# Mutating a nanobody against the phosphatase KdsC

The target is 3-deoxy-D-manno-octulosonate 8-phosphate phosphatase, KdsC.

Target sequence: MGNIDSQIIKKANAVDLLIFDVDGVLTDGGIYISENGEESKRFFAQDGHGIKILQSINVEIAILSGRYSKSVEVRGKELGIKFIIQNSKDKYSDFKKNFMDKYKPENVCFVGDDIVDINLMKDAGLSITVPGANYNDVRKHADWITPRLGGFGAARDVCDLIYYAKKKNGPE

Starting nanobody, numbered sequentially along the chain: QVQLVESGGGLVQAEGSLRLSCLVSGDSLSNNKVGWYRQAPGKQREFVARIFISGYASYADSVRGRFTISKDNSKKTLYLQMGSLQPEDTAVYYCRLPRADGYWGQGTQVTVSS

The two are predicted to dock like this:
Amino acid sequence: MGNIDSQIIKKANAVDLLIFDVDGVLTDGGIYISENGEESKRFFAQDGHGIKILQSINVEIAILSGRYSKSVEVRGKELGIKFIIQNSKDKYSDFKKNFMDKYKPENVCFVGDDIVDINLMKDAGLSITVPGANYNDVRKHADWITPRLGGFGAARDVCDLIYYAKKKNGPE
Amino acid sequence: QVQLVESGGGLVQAEGSLRLSCLVSGDSLSNNKVGWYRQAPGKQREFVARIFISGYASYADSVRGRFTISKDNSKKTLYLQMGSLQPEDTAVYYCRLPRADGYWGQGTQVTVSS
């Protein structure tokens, strides 16, 4: 956790809703497919702990994925995530439909890693990507790049940033 | 690729007003959140105001209530209406897309005399 720009800390302090992409963010992007066509995903335990910590200080967590996977539903429910949106064809449209009546854009953090995430990253208050993101197009729209890779602590890095920012600049 | 041209700065007395303009090329104003930043002599650049694609506006604490950001997509122009100006508002003002490593233009100088 190197030196973090004070503007990033200010943006992180303002977050009330944290939205994660799944593949390449909560996972390493690997898809395990059996001979029967069954899919599974690998999640990282530290990410789950980070999510629970943020929920304990009233940061809402959501999942917004272009793909459907039962494992995402199971993991999200296990973590108490109320908003699990899968099969998204346009992530910005689904964000508007599901969240903009309750959350101002400046209070939203979105973590994405691919071209399909760019339209939502453009209008989130804090937009974050991971080191494994496909280069310039995605990185140009990110305010911050996590120290760790997707599926190996990237989501925890985001949770720690927001927690730190709220503790440093909050009533505590 | 994206061209941003600031104008409207000048010398103004304390408690006065100025309106800054930023001409934004192409469809970039309608397709991106955009903002104003400023840099006073000897200080780091700081955030002033931002308007989101949705039209929601946010402000730094130091200018909230005195400054108003707006945009006109048909004129491809971002505005900053500055009121109740104080000497501490003296700075070069820049408009910018919120990219981590984008280029800064020349900006427009605002000087507030006491």

All complexes here are modeled, and every binding outcome is a prediction drawn from them, not a measurement.

## CDR2 and the flanking loops

The first step, F52K/Y56F/S58T, gives a large predicted loss. In the starting nanobody, F52 lies against target P105, E106, D123 and G125, Y56 hydrogen-bonds to E106, and S58 only grazes it. The variant has no reliable pose, so I can only suspect the cost of trading a flat ring for a charged chain and removing a hydroxyl. The start remains the working design.

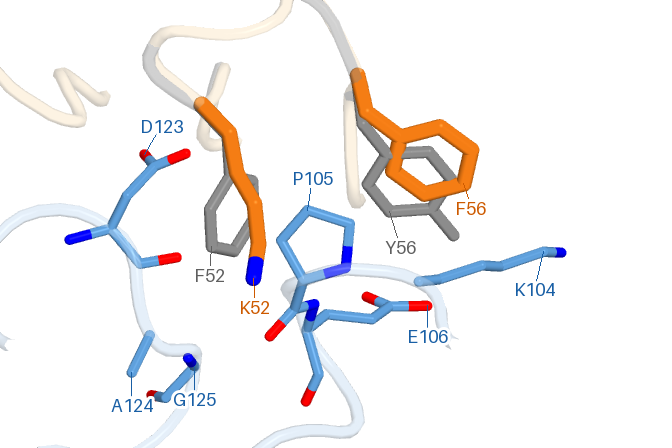
F52K/Y56F laid onto the earlier pose, with old side chains gray, new ones orange and target residues, including P105, E106 and D123, blue. These views use one predicted model apiece and draw its polar contacts as dashes; a bond that most other predictions lack is treated as absent in the text.

N31D/A100Y leaves predicted binding essentially unchanged and is not kept. In CDR1, D31 turns a glancing contact with target K122 into a backbone hydrogen bond. In CDR3, where alanine had no steady partner, Y100 merely brushes target K140.

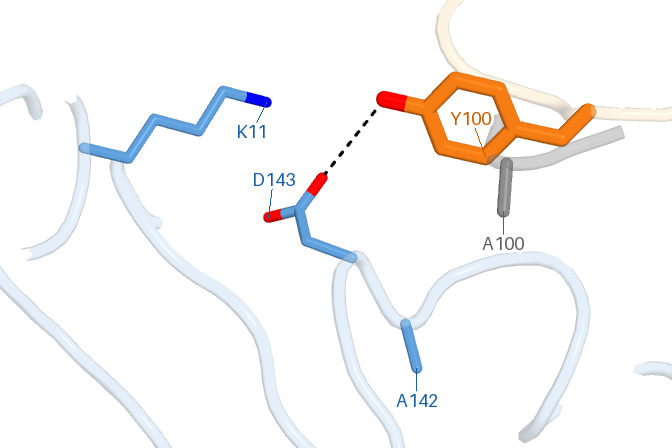
A100Y near target K11, A142 and D143.

With N31D/A57I we get a predicted gain, and this becomes the working design. D31 makes the same bond to target K122, and the binder's I53 now leans on that lysine too. I57 has no steady target contact. Since N31D brought no gain with its previous partner, I57 may help indirectly, perhaps by shaping CDR2.

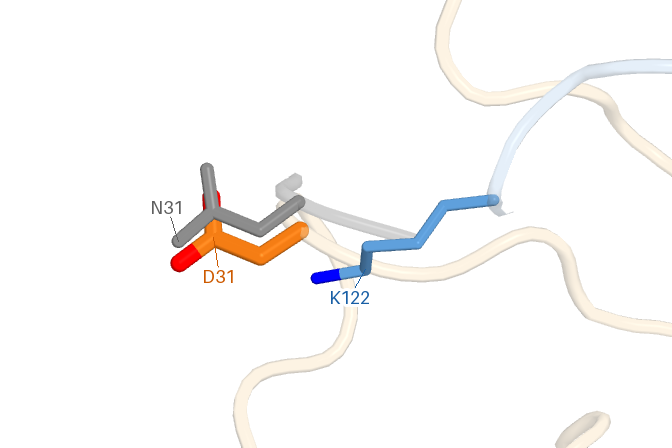
N31D beside target K122.

N32Y/A100Y is predicted to diminish binding sharply and is dropped. N32 only skimmed target K122, whereas Y32 rests on H141, and Y100 finds no lasting partner. The contacts do not explain the loss.

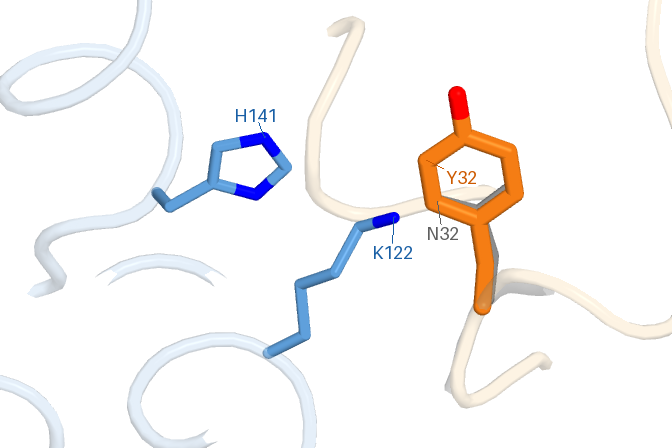
N32Y with target K122 and H141.

For F52D/I53N/S58A the predicted loss is large, with no dependable pose, and the working design stands. The mutations remove the F52 ring, the I53 side chain lying on target K122 and D123, and a hydrogen bond S58 now makes to E106. An aspartate facing the acidic E106 and D123 is a plausible culprit.

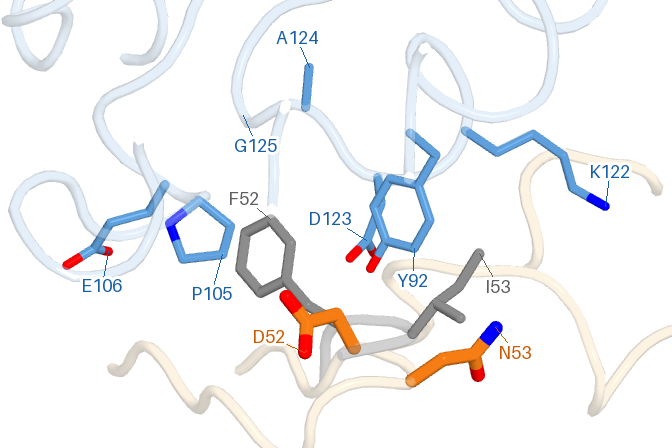
F52D/I53N laid onto the earlier pose, near target E106, K122 and D123.

N32Y/I53A is predicted to boost binding greatly and is carried forward. The pose shifts: Y32 leaves target K122 to lie on K140 and H141, while A53 packs against K122 and bonds to it backbone to backbone. The binder's D27 and D31 form salt bridges with K140 and K122, respectively, and its K33 hydrogen-bonds to S127, although CDR2 gives up contacts with target M100 and K104. Given how N32Y fared beside Y100, my reading is that the smaller residue at 53 allows a seating that suits the tyrosine, though neither mutation is tested alone.

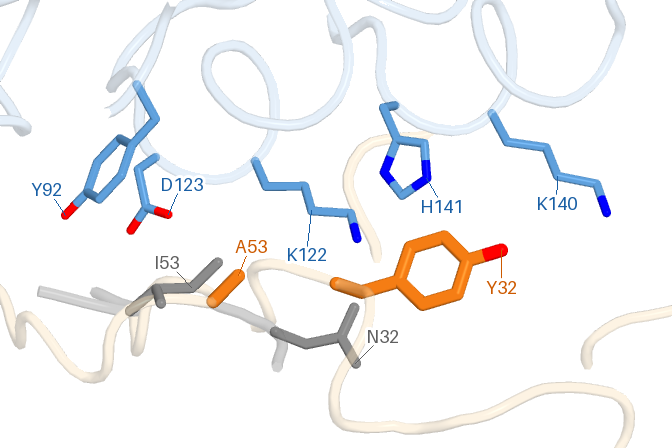
I53A/N32Y with target K122, D123, K140 and H141.

A further predicted gain comes with F52Y/S58E/P98D, the new working design. Y52 keeps a ring against target P105 and D123 through G125. P98 only skirted the stretch from K140 to D143, but D98 forms a salt bridge with target K11. That bridge may outweigh the drawbacks: D98 sits near the acidic D143, E58 exchanges serine's hydrogen bond to E106 for a like-charge approach, and the binder's D27 loses its bridge.

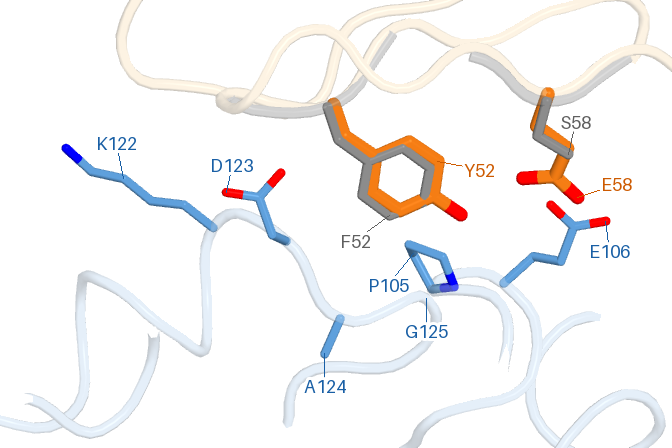
F52Y/S58E with target P105, E106 and D123 through G125.

## The charged patch around target K11 and D143

K33R/D98E makes no appreciable difference to predicted binding and is set aside. R33 preserves the lysine's salt bridge to target D143, swapping its hydrogen bond to S127 for backbone bonds to M121 and H141. E98 still pairs with target K11. Charge seems to matter more here than exact length.

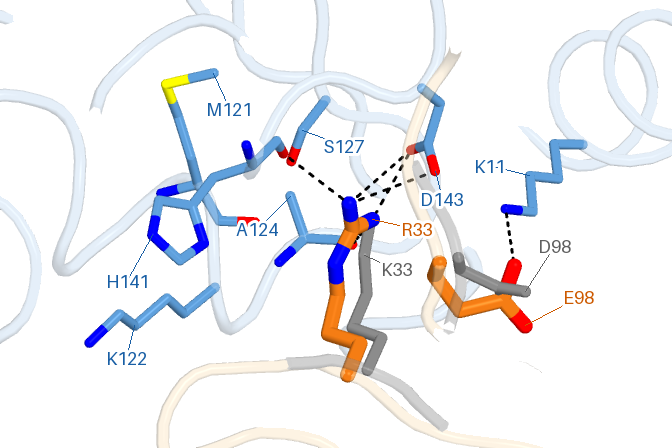
K33R/D98E with target K11, M121, S127, H141 and D143.

S54N/R99Y brings a heavy predicted loss and is discarded. N54 reaches target Y92 and retains the backbone bond to D123, but loses serine's other hydrogen bond to that aspartate. Y99 covers target K140 and H141 where arginine lay on K140, and the binder's K33 lets go of S127. The added packing apparently cannot replace the polar interactions.

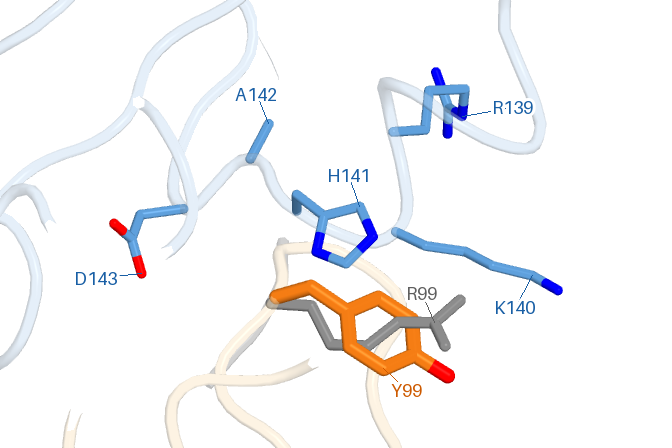
R99Y beside target R139 through D143.

## The rings and the target's D123

Binding is predicted to diminish greatly with Y32T/S54T/Y56H, so nothing is kept. T32 hardly reaches target H141, where tyrosine covered both it and K140. T54 preserves the bonds to D123 and adds contact with Y92, while H56 still bonds to E106 but no longer packs against it. Lost ring surface could be the cost, or threonine's extra methyl could sit poorly.

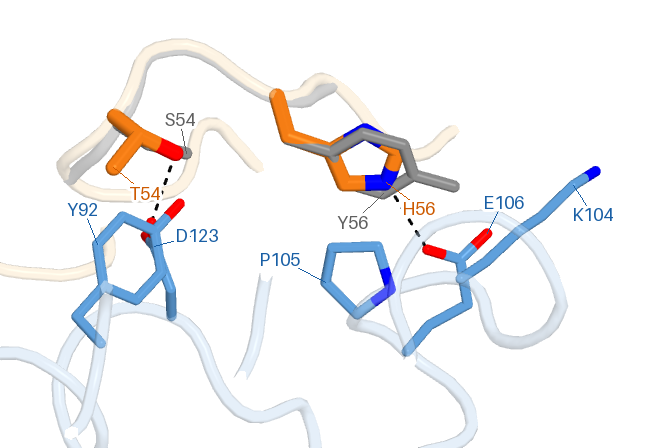
Y56H/S54T with target Y92, P105, E106 and D123.

Y52R/S54T/Y56H also produces a large predicted loss and is rejected. R52 bonds to the backbone of target D123 but abandons P105, A124 and G125. H56 loses the bond to E106, and both T54 and the binder's A53 lose their backbone bonds to D123. Even beside acidic residues, a positive chain looks a poor substitute for the ring.

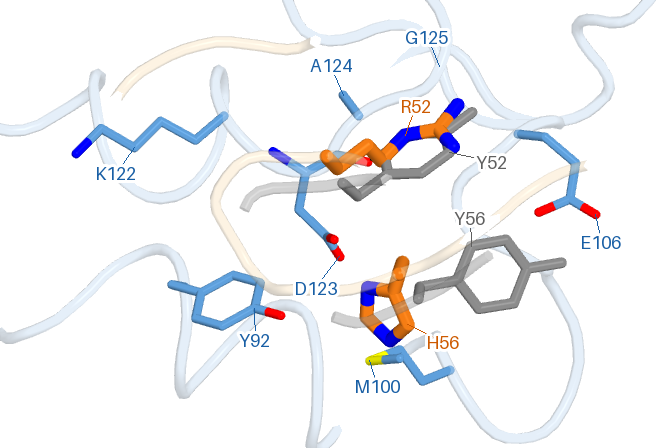
Y52R/Y56H with target E106 and D123 through G125.

The pair K33G/R99F is predicted to diminish binding severely, leaves no credible pose and is dropped. K33 had tied together target K122, A124, S127 and D143, which glycine has no side chain to do. That is a likely cause, though the arginine lying on target K140 is replaced as well.

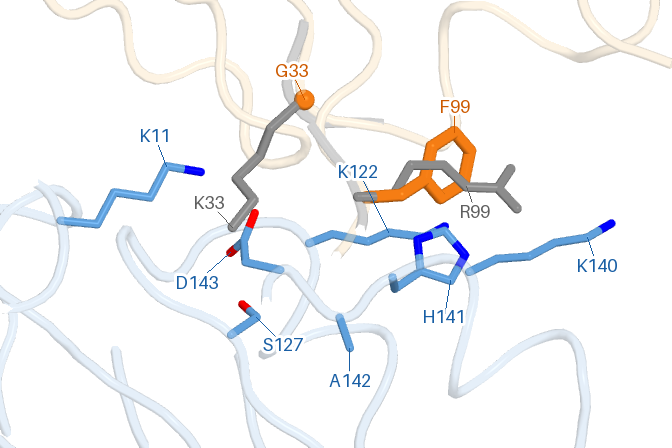
K33G/R99F laid onto the earlier pose, near target K122, S127, K140 and D143.

With Y52L/Y56F/D98V the predicted loss is again large, and the working design holds. L52 retains only target D123 of the tyrosine's partners, F56 keeps P105 but has no hydroxyl for E106, and V98 cannot form the bridge to K11. The mutations preserve or add hydrophobicity, which seems insufficient without the right shape and polar groups.

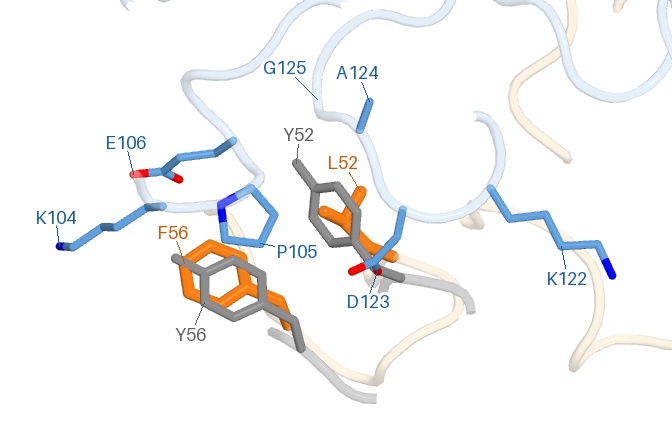
Y52L/Y56F with target P105, E106 and D123 through G125.

## CDR3 and the target surface around K140

Y32K/R99I yields a steep predicted loss and is not adopted. K32 scarcely meets target H141, while I99 packs on K140 as arginine did. Elsewhere, the salt bridges from the binder's D31 to K122 and D98 to K11 both disappear, suggesting a disturbance well beyond the mutated sites.

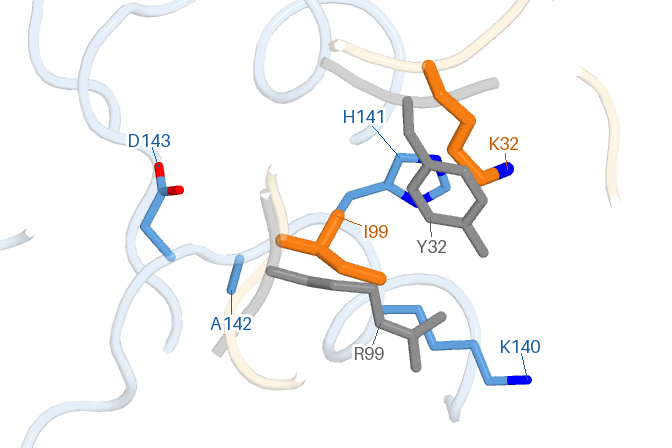
R99I/Y32K beside target K140 through D143.

S54T/E58S/R99K, too, is predicted to diminish binding markedly and is left behind. T54 keeps its bonds to target D123 and adds Y92, S58 retreats to a light touch on E106, and K99 still lies on K140. The contacts offer little explanation. Still, every variant replacing S54 or R99 has fared badly, so even conservative swaps there look risky.

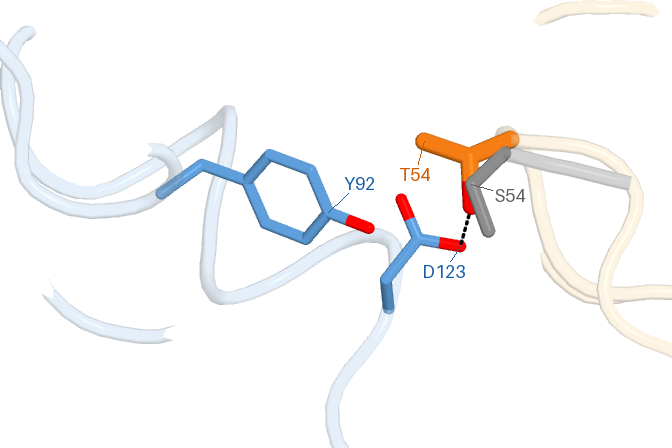
S54T with target Y92 and D123.

Predicted binding holds about level with Y32K/A100F, which is not kept. K32 rests on target H141 but loses the ring's contact with K140. F100 preserves alanine's backbone bond to A142 and adds packing on R139 and I145, possibly compensating. Since K32 is tolerated here, R99I becomes the likelier cause of the Y32K/R99I loss.

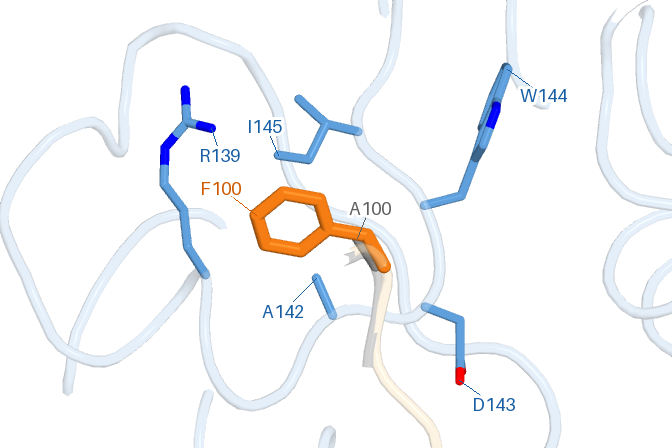
A100F with target R139, A142 and I145.

A53V/E58A/A100Y comes out with neither a predicted gain nor a loss, and the working design stays. V53 keeps alanine's contacts with target K122 and D123, A58 withdraws a negative charge and most of its contact from E106, and Y100 reaches R139 and I145. Either these positions are permissive or their effects cancel.

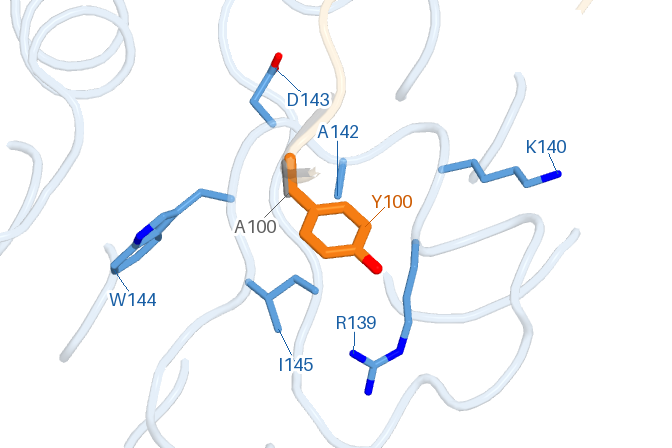
A100Y with target R139, A142 and I145.

## What KdsC asks of a binder

The best design carries N31D/N32Y/F52Y/I53A/A57I/S58E/P98D, with a large predicted gain over the start and a confidently modeled interface.

Its sequence: QVQLVESGGGLVQAEGSLRLSCLVSGDSLSDYKVGWYRQAPGKQREFVARIYASGYIEYADSVRGRFTISKDNSKKTLYLQMGSLQPEDTAVYYCRLDRADGYWGQGTQVTVSS

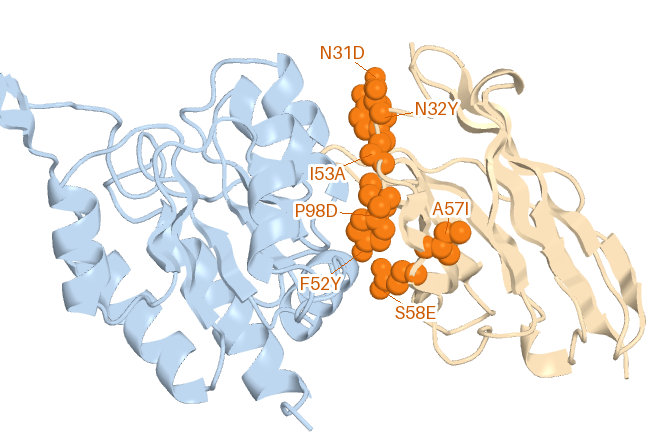
The final complex, with the target pale blue, the binder pale orange and side chains that differ from the start as orange spheres.

Because mutations always came in groups, the preferences at single positions are inferences. In CDR2, the predictions favor an aromatic ring at 52 over target P105 and D123 through G125, a compact residue at 53 against K122, serine at 54 bonded to D123, and tyrosine at 56 with its hydroxyl available to E106.

They also favor complementary charges: an acid at binder position 31 for target K122, lysine or arginine at 33 for D143, and aspartate or glutamate at 98 for K11. Tyrosine at 32 suits target K140 and H141 when paired with alanine at 53, and arginine is best retained at 99, for reasons the contacts leave unclear. Positions 58 and 100 appear more forgiving in the final pose, though added bulk at 100 brings no net predicted gain.

The changes to avoid, on these predictions, are a charged or aliphatic residue at 52, removing the side chain at 33, and replacing S54, Y56 or R99, even with close relatives.